# A minibinder against ribonuclease VapC

An arginine sits on a helix of ribonuclease VapC from Actinomycetota, its long, charged side chain beside a patch of alanines and leucines. What should an 89-residue minibinder place against such a surface?

Target sequence: MLVVDASVLAVALADDGSDGDAARTRLRGETLAAPELVDLEVASVLRRQNRVGLLDNRRAELAMTDLRALPMNRAGHLALLPRCWELRDNLTTYDAAYVALAEALDTTLLTGDKRLAHATGPTCTIELLRKPRG

Starting binder: GVELSEENLQLVDRFLQQAIQTKEFKAAVAADTSRAATKFLVKLEFAATKELRKDPEYGGDPEILEAVVNQLIADAGDEIKARAEALKQ

Predicted starting complex, target first:
């Protein structure tokens, strides 16, 4: 089981290059989980990439279709709120939702965000998605 | 939003009554911490969602499924708080 954030999923779904390959390789064989907000966060990333010309319409539509079909355990936010509130001095509420879920499942949070990977307050393992060299 | 019917509210109560009988619920009450509450509530949510998806009536209507599960989690969270407070007396 692996908790993933939007930075990881957006790369896995939309990046055809080596960064996308690294993400997809890391996710292979894993049962995925995330807060429900992950879907809106990924959609926001894809929208921004599309608007600035980094992701064409066809690829954006395919990525959105793949997101909707992704077999992922999506957690509602109400169950996460007690721990999110406790973490409020250390993390944004959005980041805390991912941490709270990973802690509750006794599993790793995978992120592309270096600041989250090094944050104090979390008691779960937070793994930084490795970039391909070069 | 989706309003729950009386039948759906009875379903929520049945799930809640089963949940409060578990040793995991009792442990969350005794611990009386946000971490223990969140851990129990996440596991309850996943179990209830999995069970309700097997029901053709609820599994085919994701808005009703979500509403039932959200009400269950709210009620279970309130119950943890209420019982933890009662233990202090």
């Amino acid at each position: 089981m692996l908790v993933v954030d939007a930075s990881v999923l957006a790369v896995a779904l939309a990046d055809d290059g080596s960064d996308g390959d690294a993400a997809r390789t890391r996710l292979r064989g894993e049962t995925l989980a995330a807060p429900e907000l992950v879907d809106l966060e990924v959609a926001s990333v894809l929208r921004r990439q599309n608007r600035v010309g980094l992701l064409d319409n066809r690829r954006a539509e395919l990525a959105m279709t793949d997101l909707r079909a992704l077999p992922m355990n999506r957690a509602g936010h109400l169950a996460l709120l007690p721990r999110c509130w406790e973490l409020r001095d250390n993390l944004t509420t959005y980041d805390a939702a991912y941490v709270a879920l990973a802690e509750a499942l006794d599993t790793t949070l995978l992120t592309g965000d270096k600041r989250l990977a090094h944050a104090t307050g979390p008691t779960c393992t937070i793994e930084l998605l490795r970039k391909p060299r070069g | 939003g989706v309003e729950l019917s009386e039948e759906n509210l009875q379903l929520v109560d049945r799930f809640l009554q089963q949940a409060i009988q578990t040793k995991e619920f009792k442990a969350a009450v005794a611990a009386d911490t946000s971490r223990a509450a969140t851990k129990f509530l996440v596991k309850l949510e996943f179990a209830a969602t999995k069970e309700l998806r097997k029901d053709p009536e609820y599994g085919g209507d994701p808005e009703i499924l979500e509403a039932v599960v959200n009400q269950l989690i709210a009620d279970a969270g309130d119950e943890i708080k209420a019982r933890a407070e009662a233990l202090k007396q």

That arginine is the target's R83, and the binder meets the site with its third and fourth helices. Every structure and outcome here comes from a model's prediction, with no experiment behind it. Each round makes substitutions in the working design, the best binder so far.

## The middle of helix 3

Round 1. The binder's V42 rests against the target's L101, A104 and L105. Does V42F reduce affinity?

Prediction: Yes, sharply. No reliable bound arrangement emerges, perhaps because the ring is too large for the space valine fills.

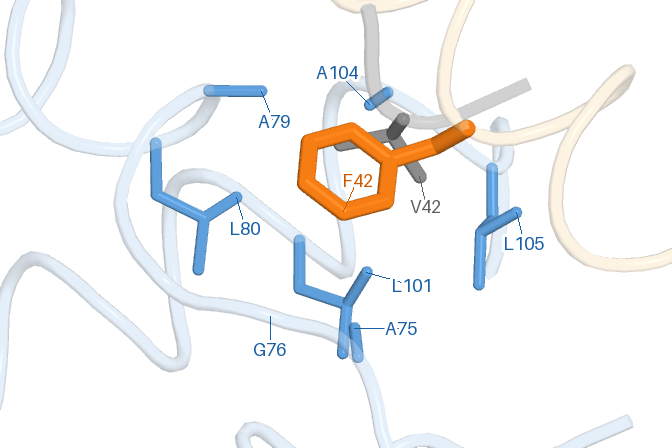
V42F, with the old side chain gray, the new one orange, and target residues including L101, A104 and L105 blue. Here and below, any dashes link polar atoms that lie close in one sampled model; the text counts only contacts that most of the models share.

Round 2. The binder's F46 lies against the target's N73, A75 and L105. Could F46L cost the binder some of its grip?

Prediction: Yes, the grip loosens, and the binder's placement becomes uncertain. Leucine is still hydrophobic but may lack the reach to span this patch.

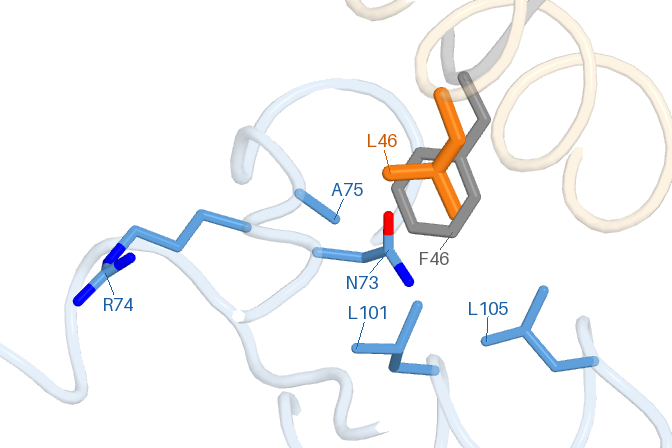
F46L beside target residues N73, A75 and L105.

Round 3. The binder's L41 touches the target's A79. Is L41M affinity-enhancing, affinity-reducing or neutral?

Prediction: Affinity-enhancing. Methionine keeps A79 and also reaches the target's P82, probably thanks to its longer, flexible chain. L41M enters the working design.

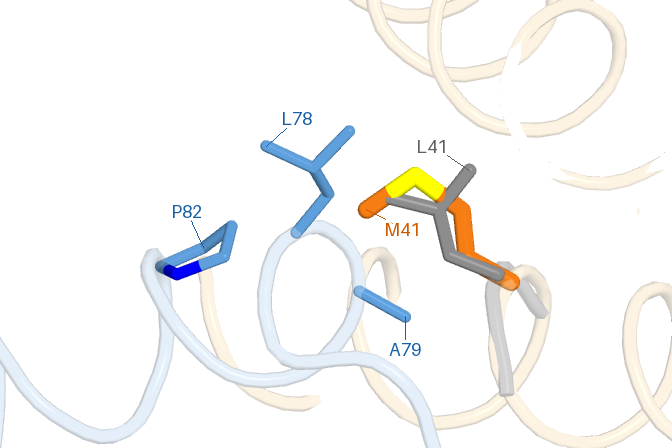
L41M beside target residues L78, A79 and P82.

Round 4. Return to the binder's V42, among the target's L101, A104 and L105. Does V42Y lower affinity?

Prediction: Yes, greatly, and no convincing complex forms. Tyrosine likely shares phenylalanine's problem of bulk, while adding a hydroxyl that is costly to bury.

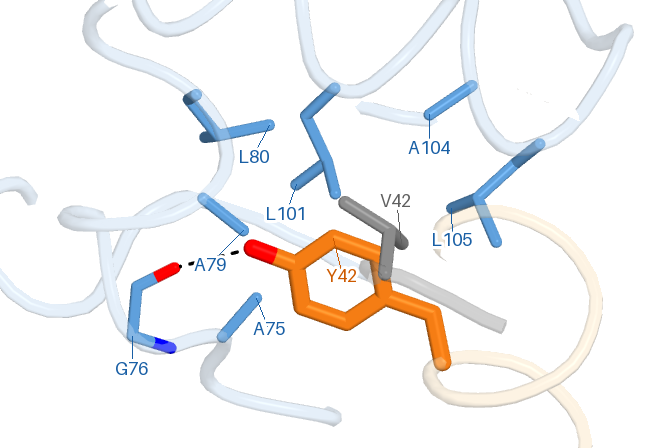
V42Y beside target residues L101, A104 and L105.

## Against the target's backbone

Round 5. The binder's T38 hydrogen-bonds to the target's backbone at A79 and R83 and nestles against L80 and R83. Could T38Q weaken the hold?

Prediction: Yes, severely. The binder finds no dependable position. Glutamine can form hydrogen bonds, but its polar end probably extends too far to make these.

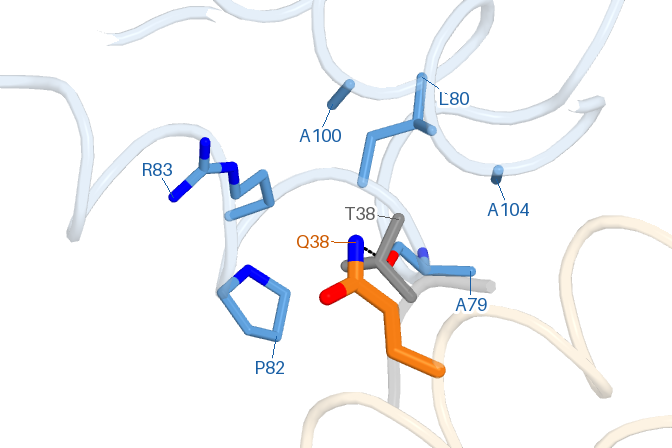
T38Q beside target residues A79, L80 and R83.

Round 6. T38S keeps the hydroxyl that bonds to the target's backbone and removes only a methyl group. Is it enhancing, reducing or neutral?

Prediction: Affinity-reducing. Both hydrogen bonds survive, but packing against the target's L80 and R83 disappears, as does that of the binder's R35 against the target's T123. The methyl thus appears to matter in its own right.

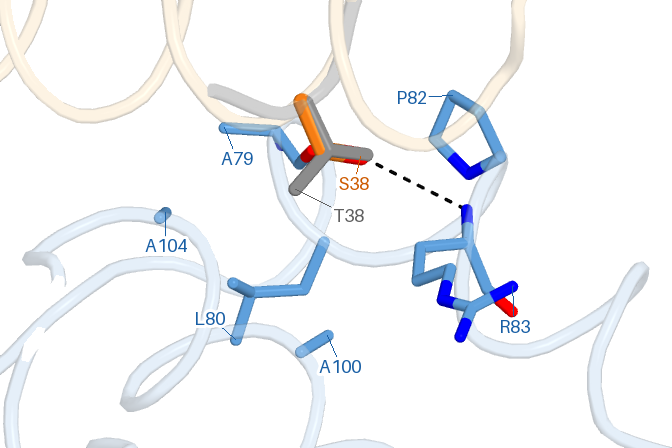
T38S beside target residues A79, L80 and R83.

## The leucine patch

Round 7. The binder's V42 has nonpolar partners in the target's L101, A104 and L105. Does V42E reduce affinity?

Prediction: Yes, by a wide margin, with no trustworthy placement. Glutamate would presumably have to shed water here without a positive charge to compensate.

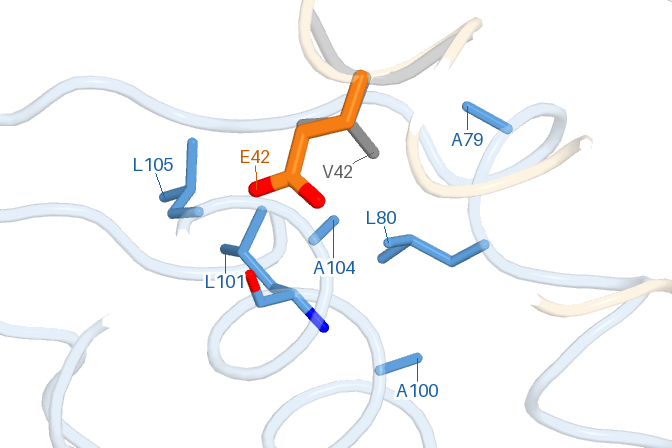
V42E laid onto the earlier design's pose, near target residues L101, A104 and L105.

Round 8. F46R replaces the binder's ring against the target's N73, A75 and L105 with a long, charged chain. Could that cost some grip?

Prediction: No, the grip stays about as before. Arginine retains only L105, which the binder's V42 stops touching, while the binder's N70 gains the target's L78. Arginine's length may supply reach that leucine lacks. With no clear gain, F46 stays.

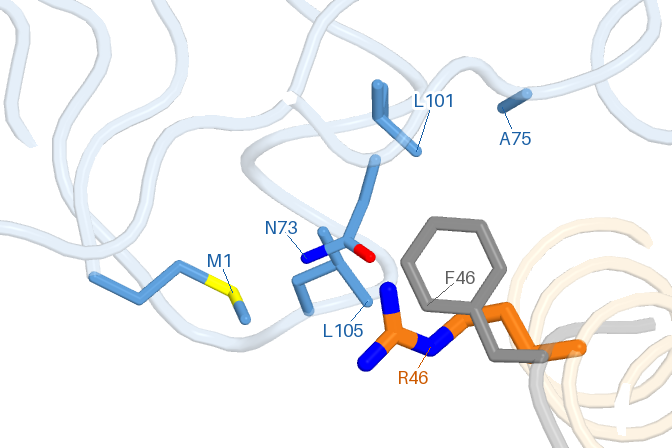
F46R beside target residues N73, A75 and L105.

## The start of helix 3 and the polar contacts

Round 9. The binder's R35 leans on the target's R83 and T123 and hydrogen-bonds to T123. Does R35N count as enhancing, reducing or neutral?

Prediction: Strongly affinity-reducing. The bound arrangement is uncertain, and asparagine is plausibly too short to reach T123.

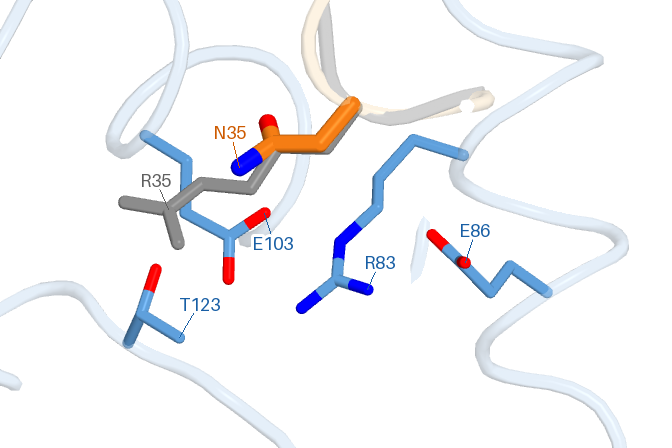
R35N beside target residues R83, E86 and T123.

Round 10. The binder's S34 meets the target's P82 and E86, T38 bonds to the target's backbone at A79 and R83, and E45 touches the target's A75 and bonds to its G76 backbone. Do S34W, T38F and E45L together reduce affinity?

Prediction: Yes, drastically, leaving no credible complex. Three hydrogen-bonding side chains are gone and two large aromatics may crowd the interface, but their effects cannot be separated.

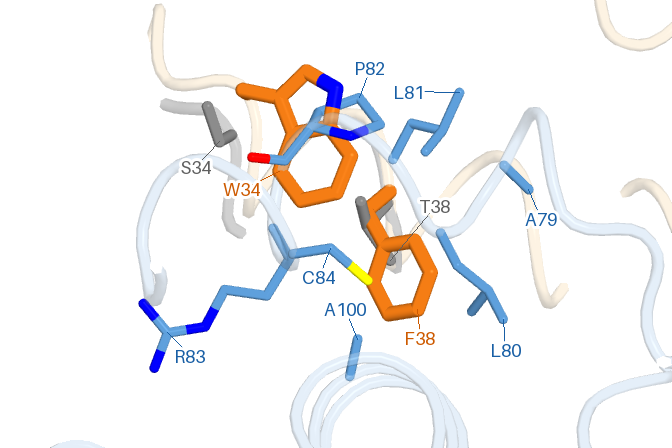
T38F and S34W laid onto the earlier design's pose, near target residues A79, P82 and R83.

Round 11. The binder's K39 touches the target's A104 and forms a salt bridge with D106. Its E45 bonds to the target's G76 backbone, and its E66 lies near the target's like-charged E36. Could K39R, E45I and E66K loosen the grip?

Prediction: Yes, greatly, and the binder cannot be placed reliably. Losing the G76 bond is one possible cause, though no substitution is tested alone.

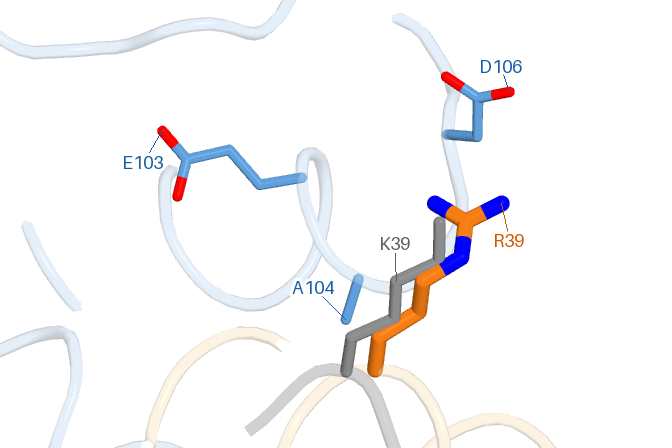
K39R beside target residues E103, A104 and D106.

Round 12. T38N puts a short amide where the binder's hydroxyl meets the target's A79 and R83 backbone. Enhancing, reducing or neutral?

Prediction: Heavily affinity-reducing, with no well-defined complex. Like glutamine, asparagine seems unable to reproduce threonine's compact geometry.

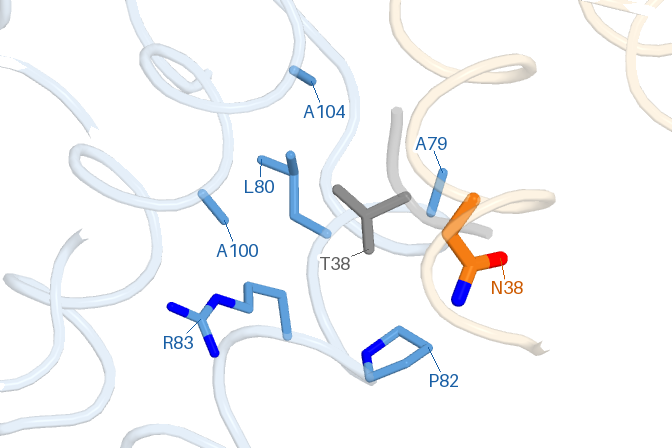
T38N beside target residues A79, L80 and R83.

Round 13. The binder's S34 hydrogen-bonds to the target's P82 backbone and touches P82 and E86. Does removing its side chain with S34G reduce affinity?

Prediction: No, it raises it substantially. The binder's backbone at G34 and R35 now hydrogen-bonds to the target's E86. The binder's A37 and T38 also gain the target's P82 and A100, respectively. Glycine probably lets the helix settle closer, which suggests that a side chain can make contacts and still be in the way. S34G is carried forward.

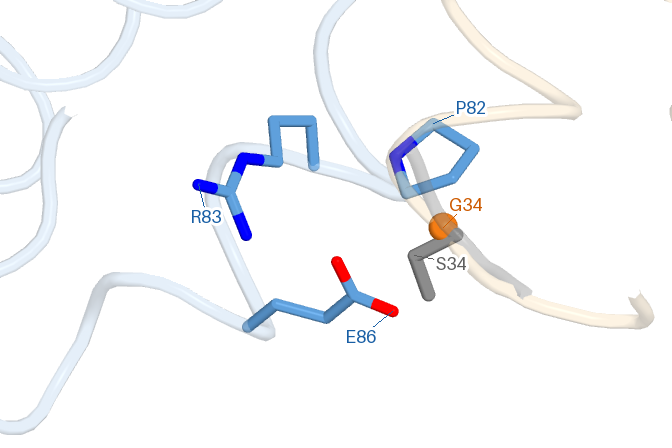
S34G beside target residues P82, R83 and E86.

## The rim and the outer surface

Round 14. The binder's R35 engages the target's R83, E86 and T123, its M41 covers the target's A79 and P82, and its E66 faces the target's E36. Could R35K, M41L and E66K cost some grip?

Prediction: No, the grip tightens. K35 preserves arginine's contacts, L41 gives up P82, and K66 forms a salt bridge with E36. Turning repulsion into attraction is a plausible explanation, but it is not isolated here, and E66K also belongs to the much poorer combination in round 11. All three substitutions join the working design.

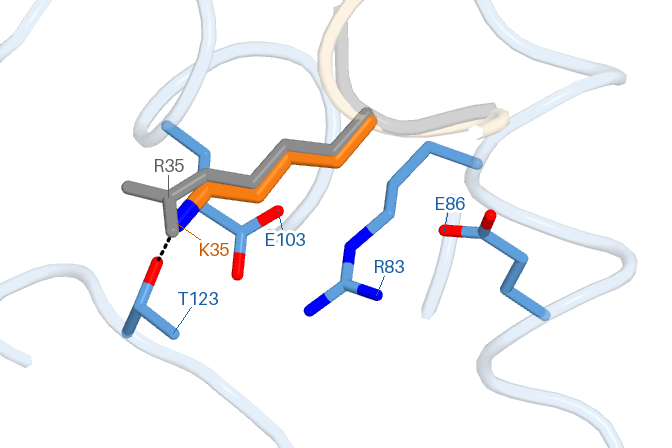
R35K beside target residues R83, E86 and T123.

Round 15. The binder's E6 in helix 1, E51 in helix 3 and D61 in a loop make no lasting contact with the target. Are E6P, E51K and D61S together enhancing, reducing or neutral?

Prediction: About affinity-neutral. The new residues also stay clear of the target, which likely explains the result. None is kept.

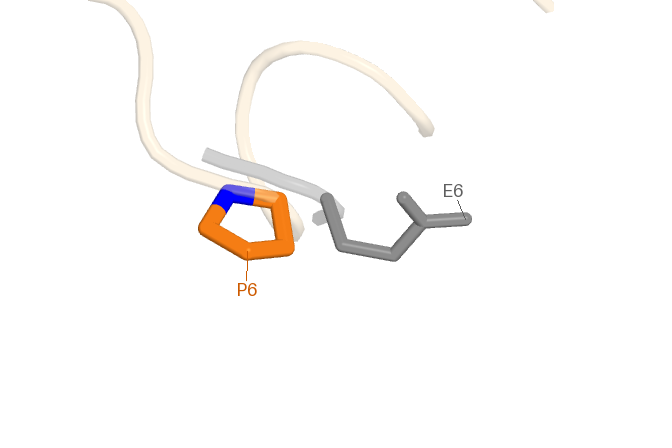
E6P, with no target residue close enough to be drawn.

## The centre of the site

Round 16. The binder's T38 now fits among the target's A79, L80, R83 and A100, with both backbone bonds intact. Does T38R reduce affinity?

Prediction: Yes, steeply. Arginine touches A79 and R83 but loses those bonds and brings its positive charge close to R83. The binder's K35 gains a salt bridge to the target's D106 yet leaves R83, and both bonds to the target's E86 vanish. Bulk and repulsion probably both contribute.

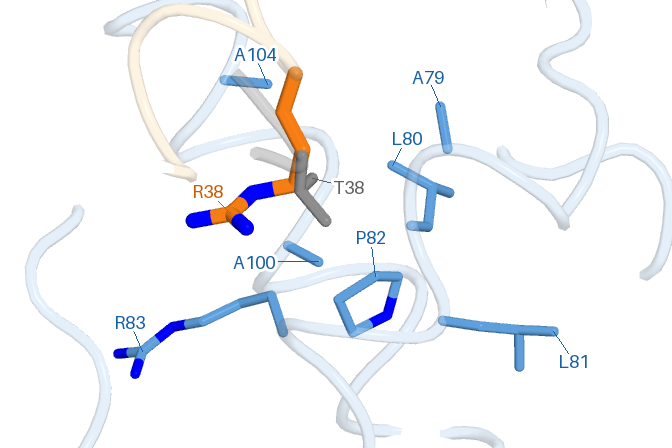
T38R beside target residues A79, R83 and A100.

Round 17. The binder's T38 occupies that same niche, L41 touches the target's A79, and K43 only grazes the target's A104 and D106. Could T38M, L41F and K43E weaken the hold?

Prediction: Yes, greatly, and the binder shifts. M38 contacts the target's L80, R83, A100 and A104 without the backbone bonds, F41 keeps A79, and E43 has no stable partner. K35 again trades the target's R83 for D106, F46 picks up the target's A33, and the bonds to the target's E86 are lost. Earlier rounds make T38M the natural suspect, although the other two may contribute.

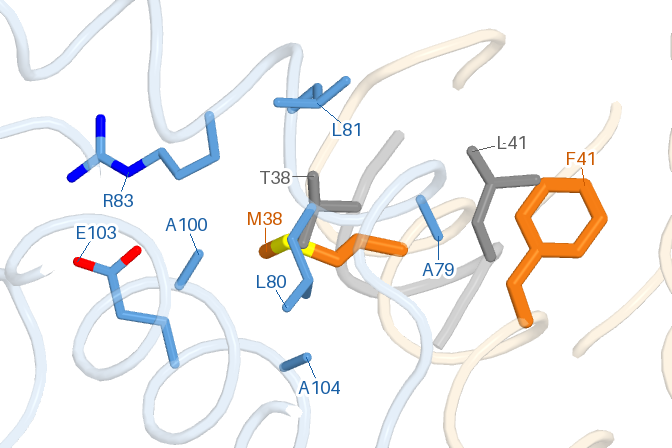
T38M and L41F beside target residues A79, L80, R83 and A100.

## The whole interface

The best design is that of round 14, predicted to bind far better than the start. It carries S34G, R35K and E66K, with position 41 back at leucine.

Final binder: GVELSEENLQLVDRFLQQAIQTKEFKAAVAADTGKAATKFLVKLEFAATKELRKDPEYGGDPEILKAVVNQLIADAGDEIKARAEALKQ

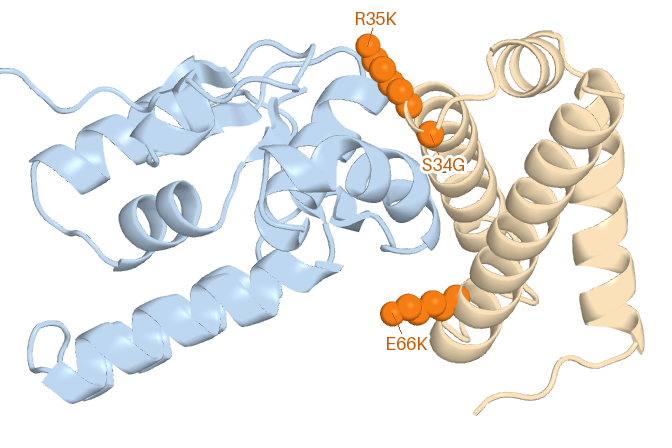
The final complex, with the target pale blue, the binder pale orange and the side chains that differ from the start as orange spheres.

What, then, does this target want? The predictions favor a helix with compact residues at its closest approach: glycine at binder position 34, so that the backbone can meet the target's E86; threonine at 38, offering both a hydroxyl and a methyl; and valine at 42, against the target's L101, A104 and L105.

Around that core they favor reach. Lysine or arginine at binder position 35 extends to the target's T123, and phenylalanine or arginine serves at 46. Methionine outranks leucine at 41 when compared alone, although the best design has leucine. That design also pairs K39 and K66 with the target's acidic D106 and E36, and E45 with the target's G76 backbone, though these positions are varied only in combinations.

The predictions argue against rings or a negative charge at 42, against asparagine at 35 or leucine at 46, and against every replacement tried for T38.